The target is the catalytic region of a lytic transglycosylase from Burkholderiaceae.

Target sequence: MHACAVGLAIACAASAATPAQANCFDDAAAYQHVNPLILRAIAWQESRNQPGATHANANGSTDYGVMQINSIHLRTLSRYGITRDELMTPCKNIYIAAWQLRRQIVRYGNTWAAVGAYHSATPALRDRYARQIAAILRGWNVLPERRDSGAGIERVSDSRDAQR

Starting nanobody, numbered sequentially along the chain: QVQLQESGGGLVQPGGSLRLSCAASGRIGSDNFFSWFRQAPGKEREFVATAFGFPGFTFYADSVQGRFTVSRDNAKNTVYLQMNSLKPEDTAVYYCAIVDFEYDGEPTIYWGQGTQVTVSS

The predicted pose of the binder on its target:
Amino acid sequence: MHACAVGLAIACAASAATPAQANCFDDAAAYQHVNPLILRAIAWQESRNQPGATHANANGSTDYGVMQINSIHLRTLSRYGITRDELMTPCKNIYIAAWQLRRQIVRYGNTWAAVGAYHSATPALRDRYARQIAAILRGWNVLPERRDSGAGIERVSDSRDAQR
Amino acid sequence: QVQLQESGGGLVQPGGSLRLSCAASGRIGSDNFFSWFRQAPGKEREFVATAFGFPGFTFYADSVQGRFTVSRDNAKNTVYLQMNSLKPEDTAVYYCAIVDFEYDGEPTIYWGQGTQVTVSS
């Protein structure tokens, strides 16, 4: 048993968000009117809370930072000063991700489809991603056990405030 | 419809400071970018600073980093650009812009009228 929890008990705290990073989820969520637990779950799904994460995609794009913002967005955003280097800064990365999630909520409503659309507009990939996020929240004990309905258009719950 | 009015420009000596204001009328969403651009004579308009989100969520051109600070007062519906340690190369017309991203399309940009900043001895 060489899991991080056993051999590196002191180092296992490294997978947790830093204090500055943790505050930014709440600040970004409040500003964009999105659920801060959803943002935290996305950070876990995308990078395990690692602000320096990068991932090269098969189509030649790269995902940057704790929320894995795709480089295709830099064409537009860089005109307003939001560059690759800025995206590797954890709080700025989180704020951009919250803004992107807000845009999906405007499109789909406050629904699990909007959460899945953060990852992909393709319905099968979208709905799978939404189920992954819901599973993370359920593992954190902030969401009821999910029923096997198959529909991806349920409203995102108002079960905030439990784990602040 | 968003309308913008800049103020605070003027003549200042090198090393001096100015504070520009941009008052916005109309409804402004939390998902809008507030940006400052500038245009010197004979040059293309260039990015200066963006304010997005609540405090410290700001972006700057390399040429102004550490000298300029962009901020927003939501109660007054106003965006500010504090310009310190001004240099002659900061001389330009400064434009405030609000950038509203549409779904899947080009953003809509609302421009102010511009305010002249002149840095000279």

All structures and binding outcomes described here are computed predictions, not measurements.

Following F33Y and F57Q in the starting design, our first reference, predicted binding to the target is reduced. The binder's Phe33, in CDR1, packs against the target's Leu77, Tyr80, Ile82 and Trp99, while its Phe57, in CDR2, lies against Lys92, Tyr95 and Ile96. Both substitutions bring polar groups to largely nonpolar contacts, which may explain why the variant has no reliable pose. We keep the starting design.

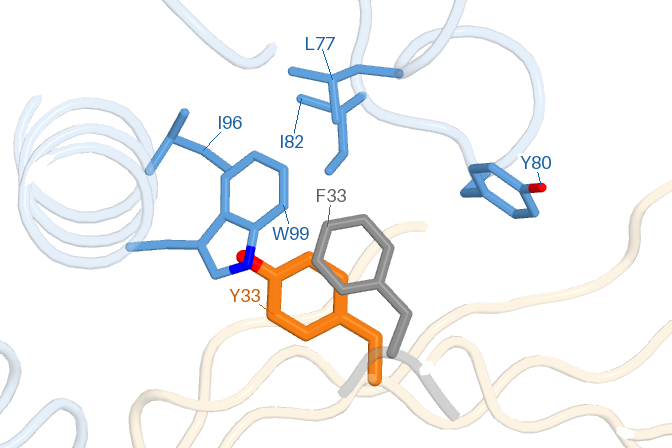
F33Y overlaid on the reference pose near target Leu77, Tyr80 and Trp99, with the old side chain gray, the new one orange and target residues blue. Throughout, dashed lines are the polar contacts of just the one model drawn; the description keeps to bonds found in a majority of the models.

When F52M and F54Y are introduced into CDR2, predicted binding improves. The binder's Met52 keeps the contacts that phenylalanine made with the target's Ile96 and Trp99. At position 54, phenylalanine packed only on target Tyr31, whereas tyrosine also reaches Ala28, Gln32 and Tyr95, and hydrogen bonds to Gln32 and the Tyr95 backbone. A ring with a hydroxyl plausibly suits this partly polar patch, though the gain belongs to the pair. This variant becomes the reference.

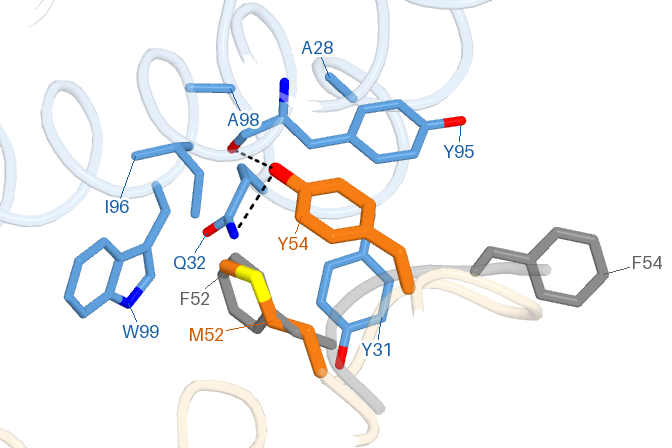
F54Y and F52M beside target Tyr31, Gln32, Tyr95 and Trp99.

In terms of predicted binding, F57L, T58Y, F59M and V99F make the binder far inferior to the reference. The binder's Leu57 loses target Ile96, but Met59 and Phe99 keep their predecessors' partners, and Tyr58 makes a backbone hydrogen bond to target Lys92. Elsewhere, the binder's Phe33 leaves Leu77 and Ile82, and its framework Phe37 leaves Tyr80. The substitutions may disturb packing well beyond their own sites, and we drop them.

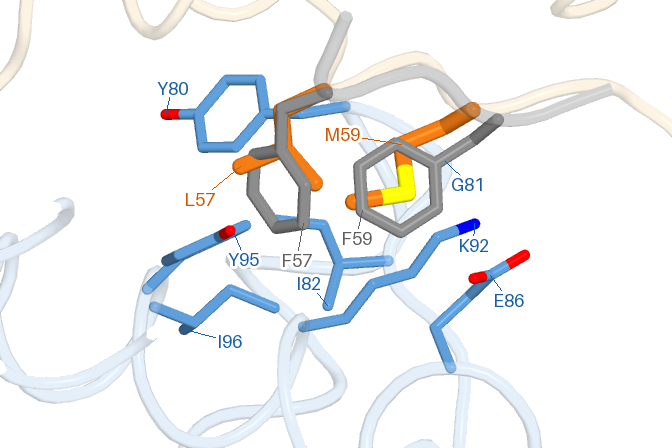
F59M and F57L near target Ile82, Lys92, Tyr95 and Ile96.

For D31L, M52Y, Y54L and F57V, predicted binding is much lower, and no dependable pose emerges. The binder's Asp31 only grazed the target, but the other three residues cover its Tyr31, Tyr95 and Ile96. Removing two rings and adding another probably spoils the fit of CDR2. The reference stands.

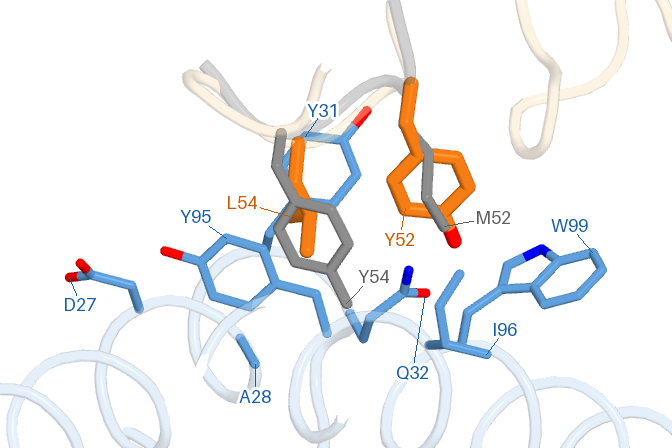
Y54L and M52Y overlaid on the reference pose near target Tyr31, Tyr95 and Trp99.

The complex bearing Y54F and I109V is predicted to be about as tight as the reference complex. The binder's Phe54 gives up both hydrogen bonds but packs on target Asp27, Tyr31 and Tyr95. Position 109, in CDR3, only brushes target Tyr80 with either residue. This suggests that the hydroxyl at 54 is dispensable here. With nothing gained, we keep the reference.

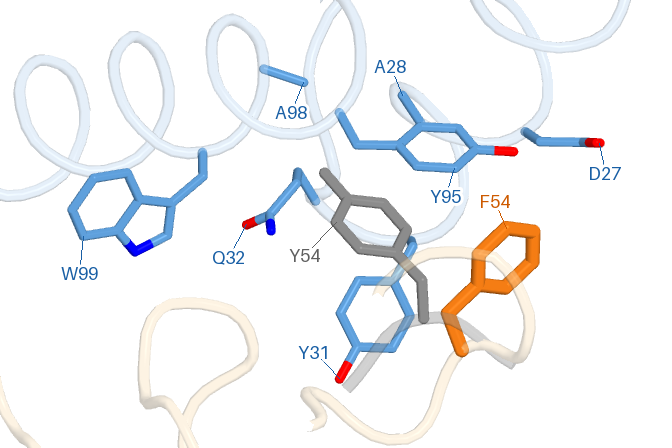
Y54F among target Asp27, Tyr31, Gln32 and Tyr95.

Following S35Y, G53L and Y54F, predicted binding is greatly reduced, with no reliable pose. The binder's Ser35 and Gly53 sit at the very edge of contact with target Tyr80 and Tyr31, respectively. Since Phe54 was just tolerated, the likelier problem is bulk at these two small positions. None is retained.

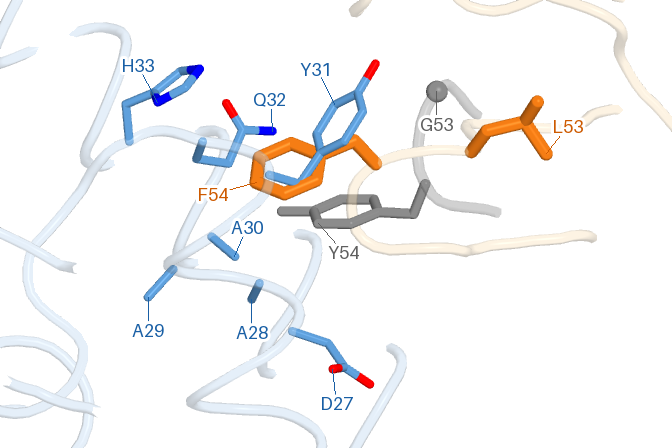
Y54F and G53L overlaid on the reference pose near target Tyr31 and Gln32.

When V99K and Y103F are introduced into CDR3, predicted binding declines sharply. In the reference, the binder's Val99 rests on target Tyr80 and its Tyr103 on target Arg107. Lysine could put a charge where it is hard to solvate, but without a trustworthy pose we cannot separate the two effects. Both are discarded.

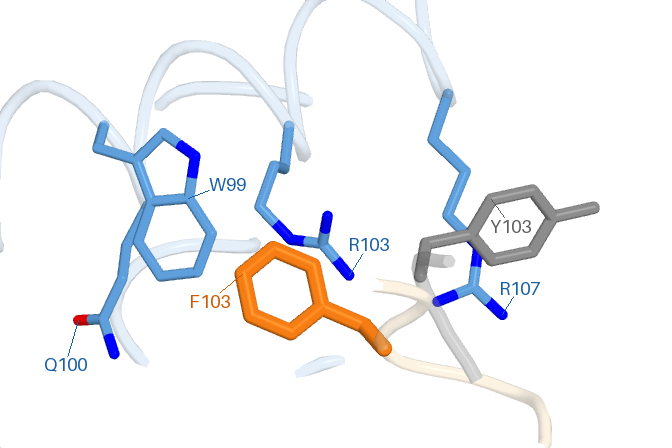
Y103F overlaid on the reference pose near target Arg103 and Arg107.

In terms of predicted binding, Y54F and F59Y leave the binder far behind the reference, again without a credible pose. The binder's Phe59 fits against the target's Gly81, Ile82, Glu86 and Lys92. Given the earlier tolerance of Phe54, suspicion falls on the added hydroxyl at 59, for which there may be no room. The reference is unchanged.

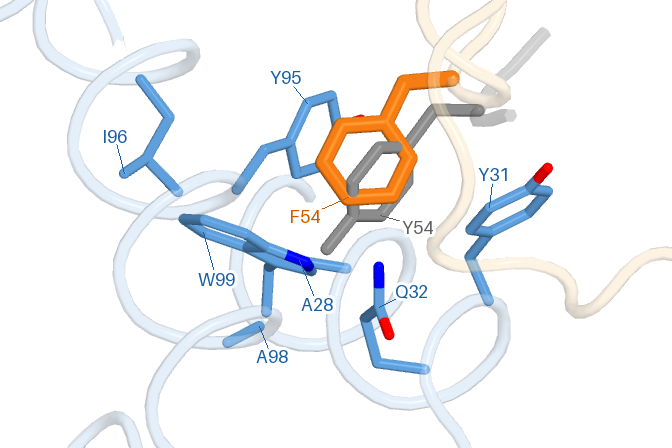
Y54F beside target Tyr31, Gln32 and Tyr95.

For F33V, Y54F, T58S and Y103R, predicted binding is lower, and the binder docks differently. Its Val33 no longer meets target Leu77, Tyr80 and Ile82, Phe54 moves to target Asp26 and Pro36, and Ser58 hydrogen bonds to target Ser159. The binder's Arg103 finds no lasting partner. Losing the ring at 33 may remove an anchor for the original pose. We do not keep this variant.

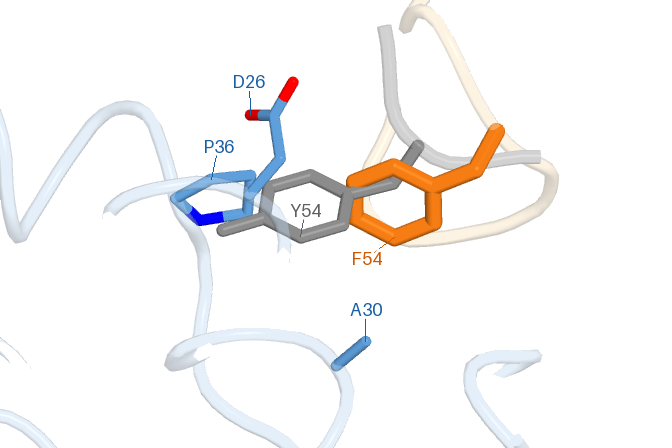
Y54F near target Asp26, Ala30 and Pro36, with the old binder laid onto the new pose.

The complex bearing D31T, E102G and G105D is predicted to be tighter than the reference complex. Where aspartate made only glancing contact, the binder's Thr31 packs on target Trp99, Arg102 and Arg103, with a backbone hydrogen bond to Trp99. Its Gly102 preserves a backbone bond to target Arg103, which needs no side chain. Its Asp105 adds a salt bridge to that arginine and hydrogen bonds to target His73 and Thr76. Together these gains appear to outweigh losses that include the salt bridge from binder Glu106 to target Arg79. All three substitutions enter the reference.

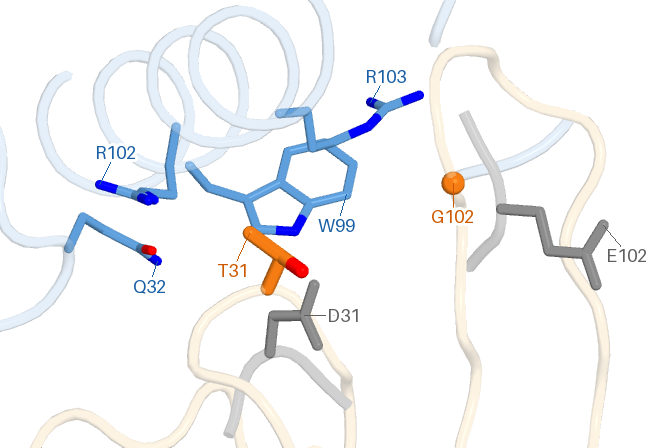
D31T and E102G beside target Trp99, Arg102 and Arg103.

Following Y54E, F59D, F101L and Y103R, predicted binding falls steeply and no reliable pose remains. Four aromatic residues go at once, including the binder's Phe101, which lies among target Thr76, Leu77, Tyr80, Trp99 and Arg103. Three become charged, so lost packing and repulsion could both contribute: Asp59 would face target Glu86, and the new arginine target Arg107. We reject the set.

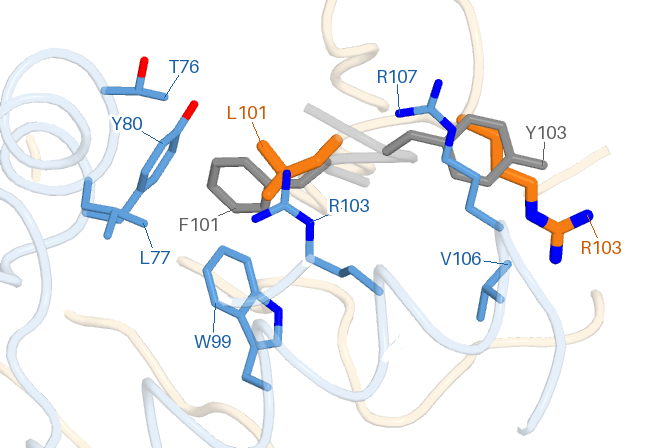
F101L and Y103R overlaid on the reference pose near target Tyr80, Trp99 and Arg107.

When M52L, T58A and V99A are introduced, predicted binding holds about steady. The binder's Leu52 trades target Ile96 and Trp99 for Tyr95, while its Phe59 picks up Ile96. Ala58 still skims target Lys92 and Ala99 still packs on target Tyr80, although CDR3 loses some other contacts. These positions seem to accept such modest nonpolar replacements, but the reference stays.

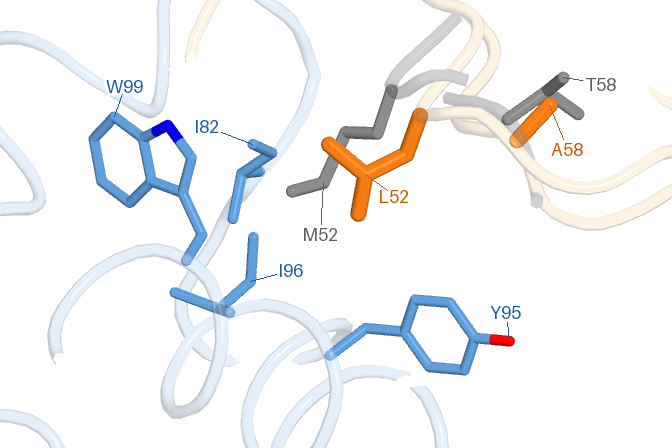
M52L and T58A near target Tyr95, Ile96 and Trp99.

In terms of predicted binding, Y54P, G56E, F57A and D100R make the binder much weaker than the reference. The two lost rings covered target Tyr31, Lys92 and Tyr95, whereas the binder's Gly56 and Asp100 had no stable contacts. Adding a proline and removing a glycine could also reshape CDR2, but there is no dependable pose to check. Nothing is carried forward.

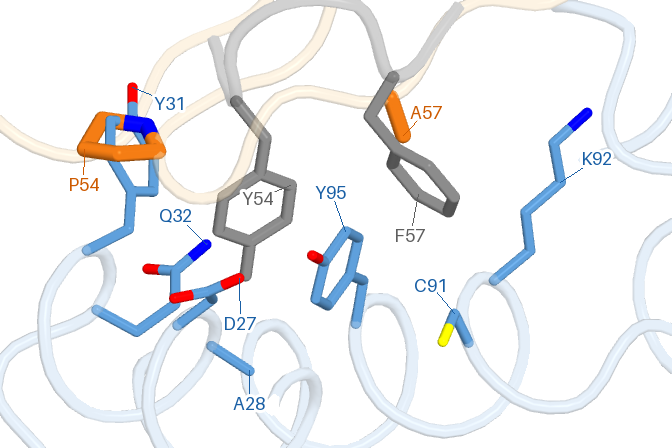
Y54P and F57A overlaid on the reference pose near target Tyr31, Lys92 and Tyr95.

For T31S, Y103K and D104Q, predicted binding is far lower, with no convincing pose. Serine lacks the methyl group of the binder's Thr31, which packed on target Trp99, and lysine replaces a ring lying on target Val106 and Arg107. Adding a positive charge while removing the binder's Asp104 plausibly suits this arginine-rich surface poorly. The reference remains.

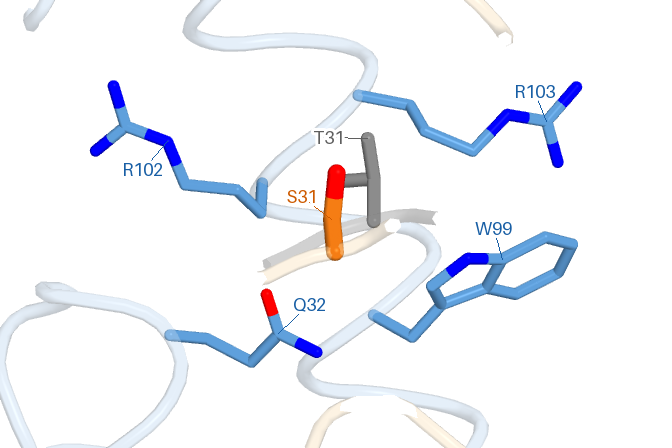
T31S overlaid on the reference pose near target Trp99, Arg102 and Arg103.

The complex bearing T50I, F57Y and V99T is expected to be much looser than the reference complex, and its pose is unresolved. Isoleucine cannot make the side-chain hydrogen bond from the binder's Thr50 to the backbone of target Tyr80. The other two substitutions add hydroxyls at packing sites, against target Tyr95 and Tyr80. Any of these could matter, and we keep none.

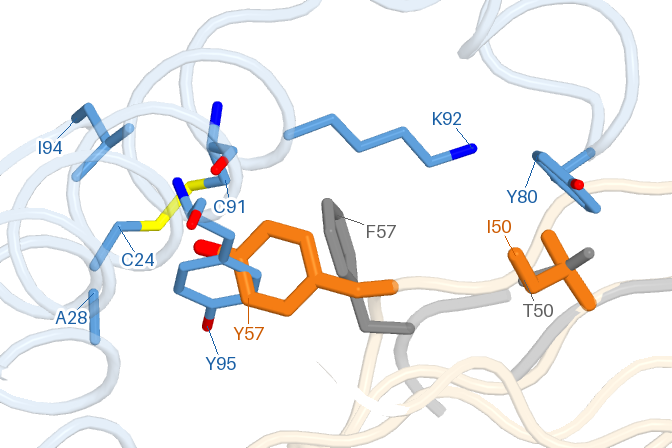
F57Y and T50I overlaid on the reference pose near target Tyr80, Lys92 and Tyr95.

Following M52L, F57A, Y103D and I109E, predicted binding is enhanced. Where isoleucine hardly reached the target, the binder's Glu109 forms a salt bridge with Arg79 and both packs on and hydrogen bonds to Tyr80. Its Leu52 exchanges packing for a backbone bond to target Tyr31, Ala57 retains only target Tyr95, and Phe59 gains target Ile96. The binder's Asp103 makes little contact, though its charge may suit the nearby target arginines. No single substitution can be credited, but notice that F57A, earlier part of a losing set, is compatible with a gain. This variant becomes the reference.

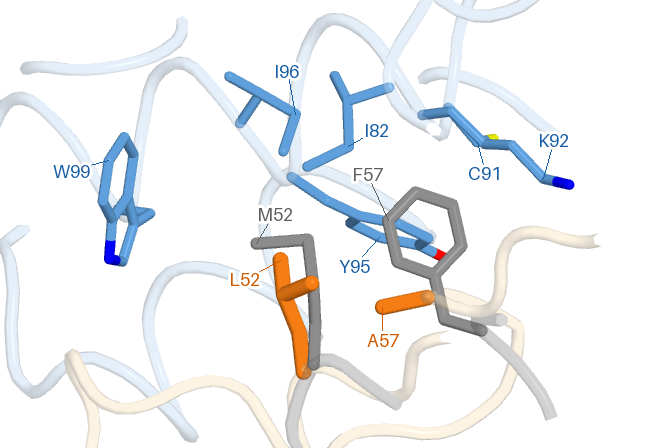
M52L and F57A near target Lys92, Tyr95, Ile96 and Trp99.

When N32D and L52M are introduced, predicted binding is essentially unchanged. The binder's position 32 has no steady contact before or after. Its Met52 regains target Ile96 and Trp99, while Phe59 loses Ile96 and Asp105 loses its salt bridge to target Arg103. Again, methionine and leucine look interchangeable at 52. We keep the reference.

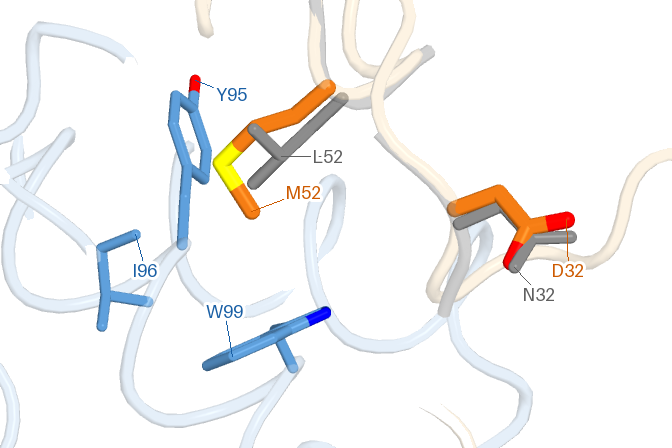
L52M and N32D, with target Tyr95, Ile96 and Trp99.

In terms of predicted binding, S30Y, S35W and F101E make the binder far poorer than the reference, with no reliable pose. The binder's Ser30 hydrogen bonds to target Gln32, and its Ser35 lies close to target Tyr80, so large rings may crowd both sites. Glutamate at 101 probably cannot replace a ring packed among target Leu77, Tyr80 and Trp99, even with an arginine nearby. These substitutions are dropped.

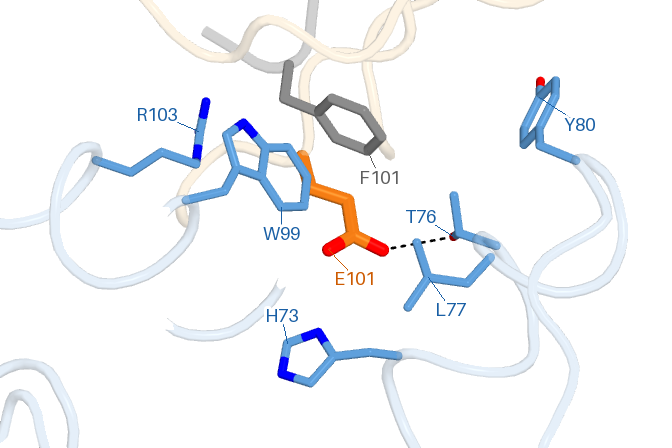
F101E overlaid on the reference pose near target Leu77, Tyr80, Trp99 and Arg103.

The best design is therefore the one from round 16, which differs from the start by D31T, F52L, F54Y, F57A, E102G, Y103D, G105D and I109E. It is predicted to bind far better than the start, in a confidently modelled pose.

Final sequence: QVQLQESGGGLVQPGGSLRLSCAASGRIGSTNFFSWFRQAPGKEREFVATALGYPGATFYADSVQGRFTVSRDNAKNTVYLQMNSLKPEDTAVYYCAIVDFGDDDEPTEYWGQGTQVTVSS

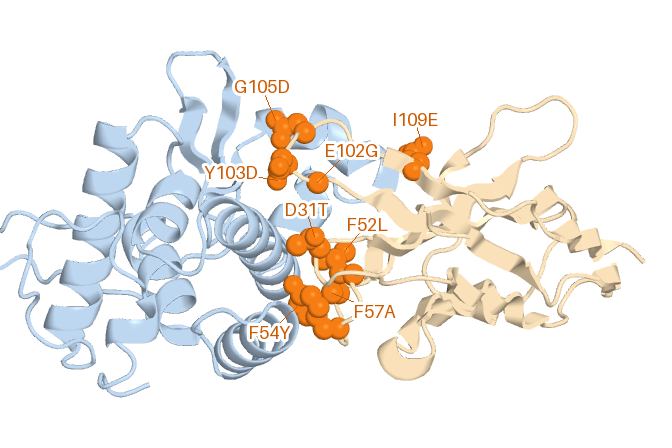
The final complex, with the target pale blue, the binder pale orange and the side chains that differ from the start shown as orange spheres.

The predictions favor a binder that covers the target's Leu77, Tyr80, Ile82, Ile96 and Trp99 with nonpolar side chains. Here the binder's Phe33, Phe59 and Phe101 do much of that work, while Phe37, Phe47, Thr50 and a small nonpolar residue at 99 surround target Tyr80. The target's Tyr31 and Tyr95 suit an aromatic ring at binder position 54, supported by leucine or methionine at 52, and 57 can be as small as alanine. At the rim, the predictions favor threonine at 31 against target Trp99, and acidic residues at 105 and 109 facing target Arg103 and Arg79.

What to avoid is less certain, because substitutions always came in groups. Designs fare worse in the predictions when they replace the phenylalanines at 33, 59 or 101, put bulky residues at 35 or 53, make 99 polar, or add positive charge to CDR3 opposite the target's arginines.